# Nanobody replacements against a DUF1292 domain-containing protein

The target, a DUF1292 domain-containing protein from Eubacteriales: MEEGTVVYYLDEDAVHSGRVIDVTPENGGFTFSIDSYGACEGPYVIASGQIGKTVFFSEKEAEDRLGI

The starting nanobody (VHH): QVQLVETGGGLVQAGGSLRLSCAASGRTFSDYVMAWFRQAPGTEREFVALILGRGKAYYADSVKGRFVISRDNDKNMAYLQMNSLKSEDTAIYYCGAVNFDNLFLGPNPRNYDYWGQGTQVTVSS

The two are predicted to dock like this:
């Protein structure tokens, strides 16, 4: 995963997007943060294990998971 | 299967310092993301800081430069060093934990599976 990649994530029954920043190695994978273009407070730190569950590389995949 | 107990709260004057501790029971403490949240009367539970198993830390903007989160994986402890305290820091402080694999939007209190009962911090002017 490269910094600057746009990802789509599920929150409050909706699809959101943001840019990947701060990719950090960790035991069992890595973490990354999402820069939501200034729309949110605090660090959106996410574990790599959420990729394919709540975080996706395409909007279509995120919408399909949400059932919309 | 993880129990958390906060200690170290109390009354302190503005400009002072206080150190909170969170003792965790259970196996594999290093697999858990640890966090501190706080709640003042009439408000929602607010993110303060989180720390990953290997020690990388993230902070709310309101506490950056004043608070330091740390952990000791050998002792199953997390800590919050609070410096330059202000009256707006008055709250009940809660220690939270979530397994690393389940970390999603770390500032969101709903992400954390285990909570302590909290410790009161009161900053007087």
């Amino acid at each position: 995963m490269e910094e600057g990649t746009v990802v789509y994530y599920l929150d409050e029954d909706a699809v959101h997007s943001g840019r990947v920043i701060d990719v950090t190695p960790e035991n069992g994978g890595f973490t990354f943060s999402i820069d939501s273009y200034g729309a949110c407070e605090g660090p959106y730190v996410i574990a790599s294990g959420q990729i394919g569950k709540t975080v996706f590389f395409s909007e279509k995949e995120a919408e399909d998971r949400l059932g919309i | 299967q993880v129990q958390l107990v906060e200690t170290g709260g109390g009354l302190v004057q503005a400009g002072g310092s206080l150190r909170l501790s969170c003792a965790a029971s259970g196996r594999t403490f290093s697999d858990y993301v640890m966090a501190w949240f706080r709640q003042a009367p009439g408000t929602e539970r607010e993110f303060v800081a989180l720390i990953l198993g290997r020690g990388k830390a993230y902070y709310a903007d309101s506490v950056k430069g004043r608070f330091v989160i740390s952990r000791d994986n050998d002792k199953n402890m997390a800590y919050l060093q609070m410096n330059s305290l202000k009256s707006e820091d008055t709250a009940i402080y809660y220690c939270g934990a979530v397994n690393f694999d389940n970390l999603f939007l770390g500032p969101n209190p709903r992400n954390y599976d285990y909570w302590g009962q909290g410790t009161q911090v009161t900053v007087s002017s």

Residues are numbered sequentially along each chain, without an antibody scheme. The site centers on the target's Y44–A47 strand, with the G42–P43 loop before it and helical Q50 beyond. Nearby lie the acidic D11, E12, D22, E26 and E41. The binder's CDR3 pairs with the strand through backbone hydrogen bonds, while CDR2 meets target D22, T24, E26 and T31.

All structures and binding outcomes here are computed, and none is measured. Each mutant is compared with the template, the best design up to that point.

## D101->N + N102->I

For D101->N + N102->I, the prediction is looser binding. In the template, the backbone of binder D101 hydrogen-bonds to target Q50, which binder N102 only grazes. The mutant cannot be placed reliably, and neither replacement can be blamed alone.

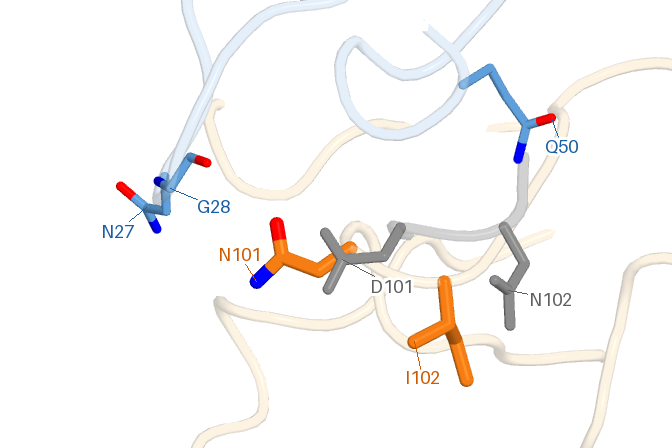
D101->N + N102->I near target N27, G28 and Q50, with old side chains in gray, new ones in orange and target residues in blue. Dashes in these pictures mark polar contacts in a single prediction; the text goes by what most predictions agree on, which may be fewer bonds.

## L52->R

With L52->R, the binder is expected to bind far less tightly. CDR2's L52 rests against target E26 and T31, whereas the arginine mutant has no dependable pose. A long, charged side chain may fit this space poorly despite the neighboring acid.

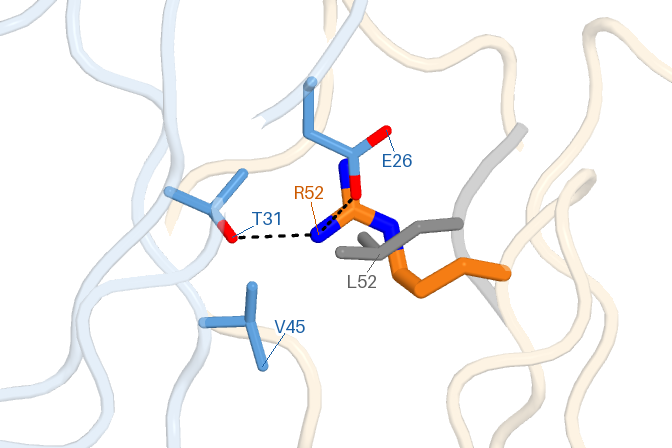
L52->R beside target E26, T31 and V45.

## L105->A

The L105->A mutant and the template are predicted to bind about equally. Binder L105 lies against target D11, Y44 and I46 and forms a backbone hydrogen bond with V45; alanine merely brushes Y44 and V45. CDR2 also loses its polar links to target D22 and its contact with T31. These losses do not explain the even outcome, and the template retains leucine.

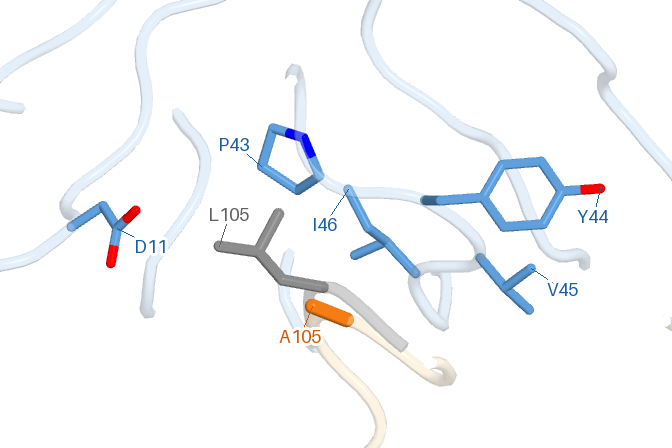
L105->A among target D11, Y44, V45 and I46.

## G106->A

It would seem from the model that G106->A raises affinity. Binder G106 meets target V45 through a backbone hydrogen bond, while alanine presses against that valine. Binder L105 additionally reaches target Y9, and binder P107 reaches Y44. The methyl group plausibly settles CDR3 against the strand, and this mutant becomes the template.

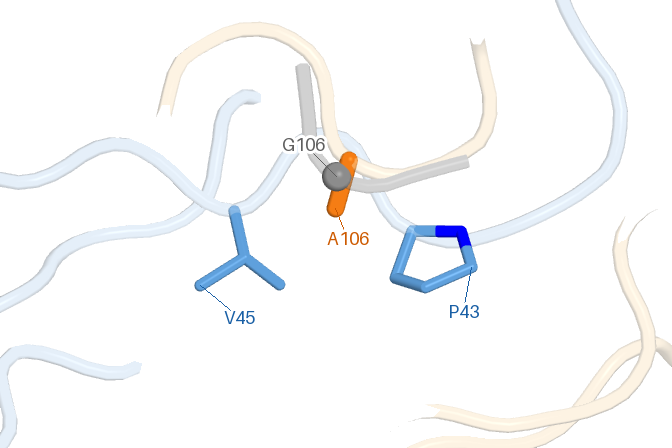
G106->A beside target P43 and V45.

## L103->V

For L103->V, looser binding is predicted. Valine preserves this CDR3 position's contact with target V45 and its backbone bond to A47, and adds I46, but binder F104 loses target V55. The shorter, β-branched side chain may fill the space less well than leucine.

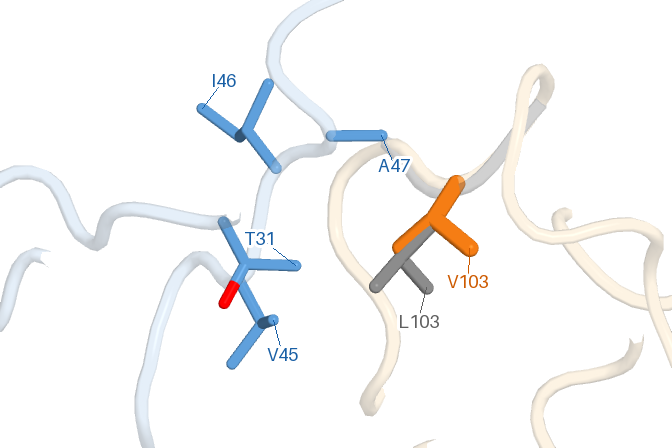
L103->V among target T31, V45, I46 and A47.

## P107->G

With P107->G, the binder is expected to bind more tightly. Binder P107 sits against target G42, P43 and Y44. Glycine trades that packing for a backbone hydrogen bond to P43, and binder A106 gains one too. This closer backbone pairing may outweigh the contacts lost with target N27, F30 and V55. The template now carries A106 and G107.

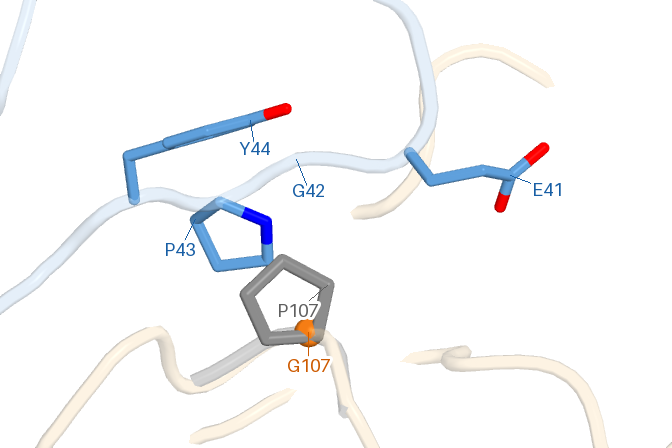
P107->G beside target G42, P43 and Y44.

## F104->Y

Against the template, the F104->Y mutant is computed to bind more weakly. Binder F104 nestles among target Y9, I46, Q50 and T54. Tyrosine hydrogen-bonds to the backbone of target L10 but gives up Y9. The new bond may not repay the cost of removing water from the hydroxyl.

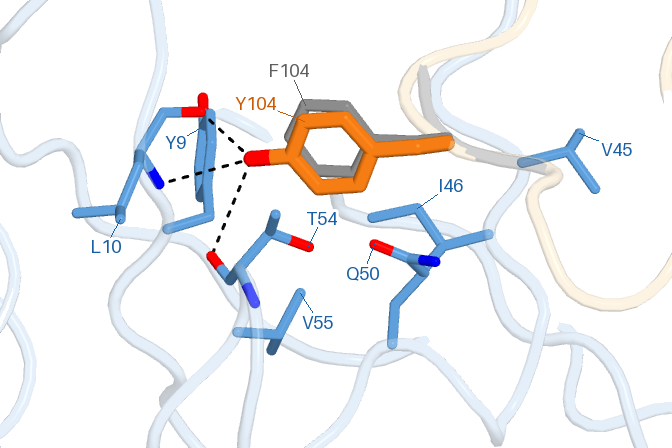
F104->Y among target Y9, L10, I46, Q50 and T54.

## F100->E

F100->E appears to lower the predicted affinity. The ring of binder F100 covers target E26, T31 and A47. Glutamate loses these contacts and brings a negative charge close to E26, so poorer packing and repulsion probably both contribute.

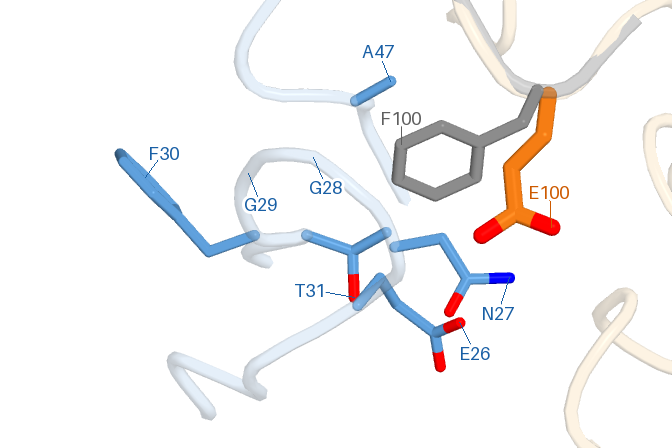
F100->E near target E26, T31 and A47.

## K56->G

For K56->G, the prediction is much looser binding. CDR2's K56 forms a salt bridge with target D22 and both touches and hydrogen-bonds to T24. Glycine makes no lasting contact, and binder Y58 loses its hydrogen bond to D22. Removing the side chain may both uncover the interface and make the loop more flexible.

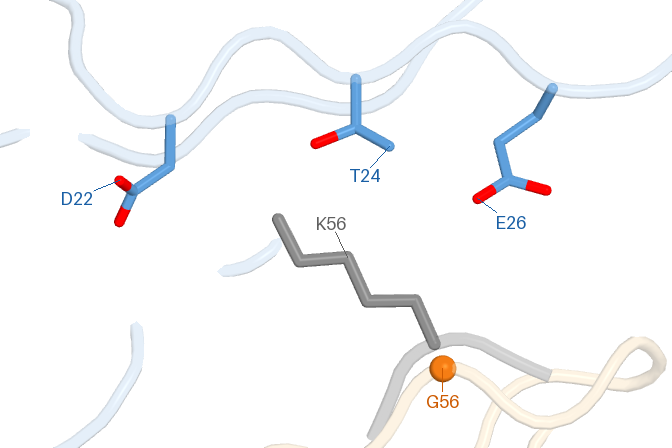
K56->G near target D22, T24 and E26.

## G107->T

With G107->T, the binder is expected to bind less tightly. Threonine touches target G42 and P43, but the backbone bonds from binder positions 106 and 107 to P43 disappear. Framework D61 also approaches the like-charged target E41. A branched side chain seems to disturb the arrangement that glycine allows.

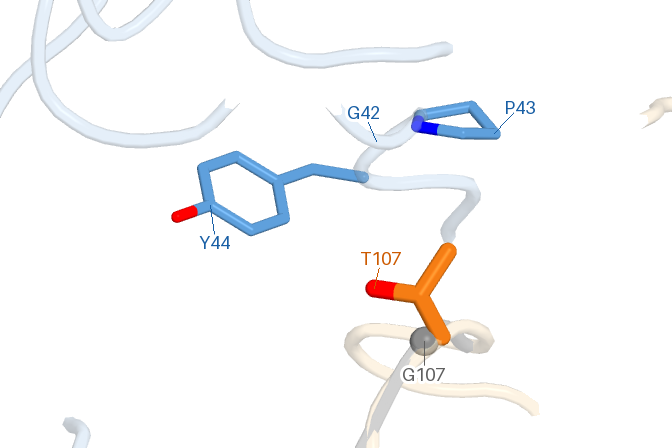
G107->T beside target G42, P43 and Y44.

## F100->Y

The F100->Y mutant is predicted to bind more weakly than the template. Tyrosine keeps phenylalanine's contacts with target E26, T31 and A47 and adds a hydrogen bond to the F30 backbone, while binder R54 slips from target N27. The contacts offer no clear cause, though this position may prefer a wholly nonpolar ring.

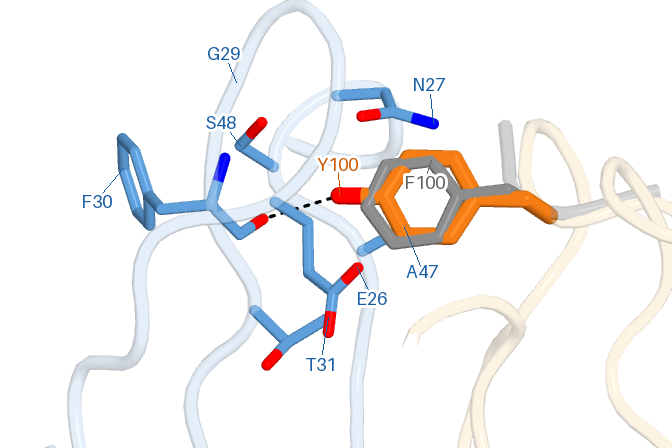
F100->Y among target E26, N27, F30, T31 and A47.

## L103->D

The model suggests that L103->D leaves affinity far lower. Binder L103 lies against target V45 and pairs with the A47 backbone, but with aspartate the pose becomes uncertain. A carboxylate is probably costly to bury against this hydrophobic strand.

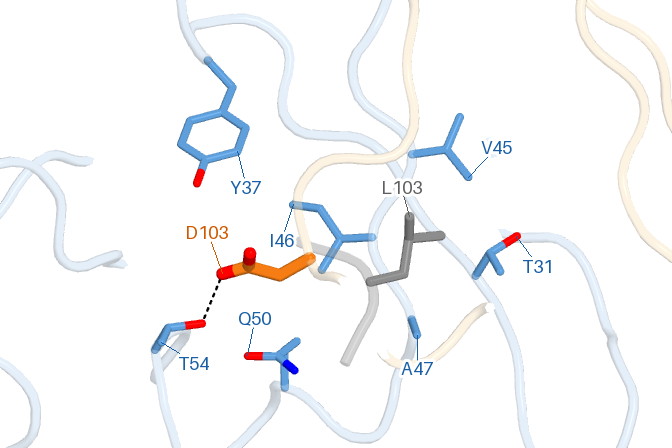
L103->D near target T31, V45, I46 and A47.

## N102->D + G107->I

For N102->D + G107->I, looser binding is predicted. Binder position 102 still only skims target Q50. Isoleucine keeps the backbone bond to target P43 and leans against it, while binder R54 loses target N27. Added negative charge or added bulk could be responsible, and this mutant cannot separate them.

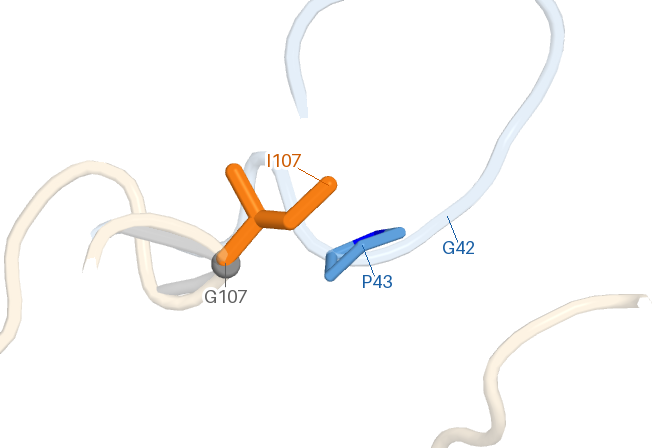
G107->I beside target G42 and P43.

## K56->L

With K56->L, the binder is expected to bind about as tightly, and the template keeps lysine. Leucine only brushes target T24 and E26, forfeiting the bonds to D22 and T24. Binder Y58 loses target D22 and P43, while binder R54 loses N27 but gains a possibly compensating salt bridge with E26. Since leucine and glycine both abolish the D22 salt bridge, its loss alone is unlikely to explain glycine's large penalty.

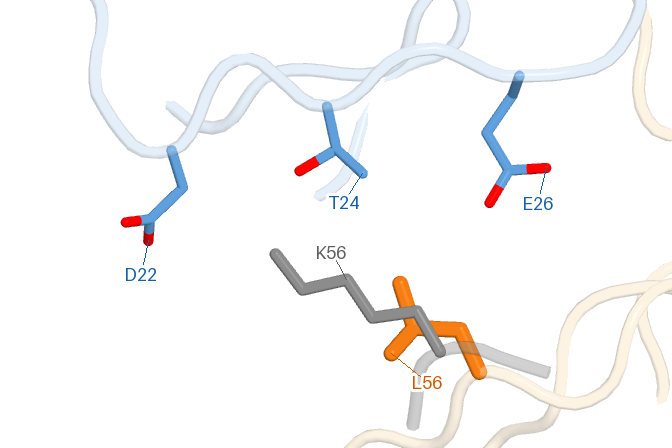
K56->L near target D22, T24 and E26.

## G107->P + N108->K

Compared with the template, the G107->P + N108->K mutant is predicted to bind more tightly, and both replacements are carried forward. Restored proline exchanges the backbone bonds to target P43 for packing against C40, P43 and Y44. Binder N108 has no persistent contact, whereas lysine forms a salt bridge with target D11 and lies along Y44. Binder R110 also reaches target E12, and binder F100 regains F30. This sequence differs from the earlier, since surpassed, G106->A mutant only at position 108, which points to lysine as the source of the gain.

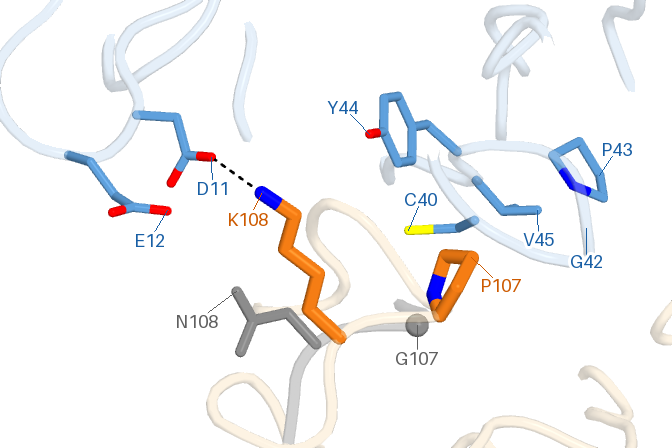
G107->P + N108->K near target D11, E12, C40, P43 and Y44.

## F100->Y + P107->L

F100->Y + P107->L appears to leave the predicted affinity far lower. Tyrosine again hydrogen-bonds to the target F30 backbone and now touches N27, but no longer packs with F30. Leucine keeps target P43 and Y44 but loses C40. Binder F47 also loses target G42, and binder R54 loses N27. Tyrosine alone is unfavorable on an earlier template, so leucine may add to the penalty, though its share is not isolated.

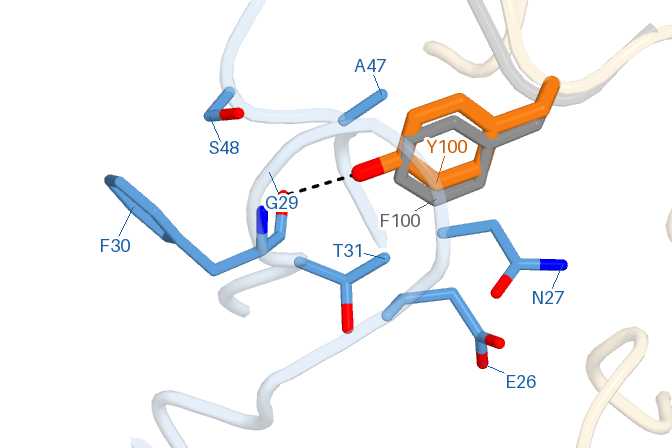
F100->Y among target E26, N27, F30, T31 and A47.

## The final design and what the target favors

The best design overall: QVQLVETGGGLVQAGGSLRLSCAASGRTFSDYVMAWFRQAPGTEREFVALILGRGKAYYADSVKGRFVISRDNDKNMAYLQMNSLKSEDTAIYYCGAVNFDNLFLAPKPRNYDYWGQGTQVTVSS

It differs from the start by G106->A + N108->K and is predicted to bind far more tightly, with a confidently modeled interface.

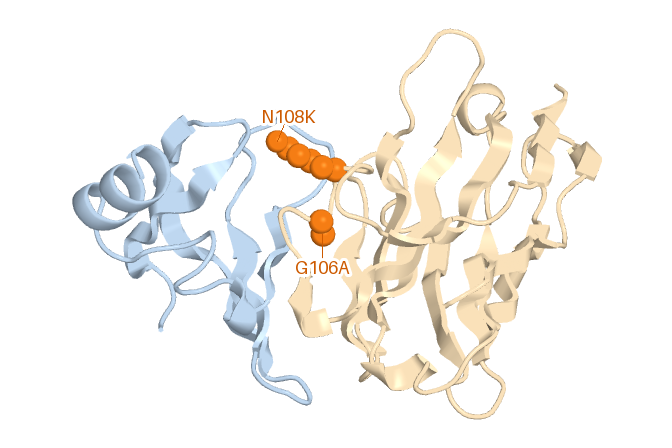
The whole final complex, with the target in pale blue, the binder in pale orange and side chains that differ from the start as orange spheres.

The predictions favor a CDR3 that pairs with the backbone of target V45 and A47 and surrounds that strand with nonpolar side chains: phenylalanine at binder positions 100 and 104, leucine at 103 and alanine at 106. Position 105 tolerates alanine in place of leucine. Position 107 does best with glycine or, alongside K108, proline. Positive charge is favored at the acidic edge, where binder K108 and R110 meet target D11 and E12. In CDR2, leucine suits position 52, and position 56 accepts lysine or leucine.

The predictions disfavor acids at binder positions 100 and 103, valine at 103, arginine at 52, glycine at 56 and threonine at 107; larger side chains at 107 are also suspect, though tested only in combination. Tyrosine at 100 or 104 is likewise disfavored, even though it adds a hydrogen bond.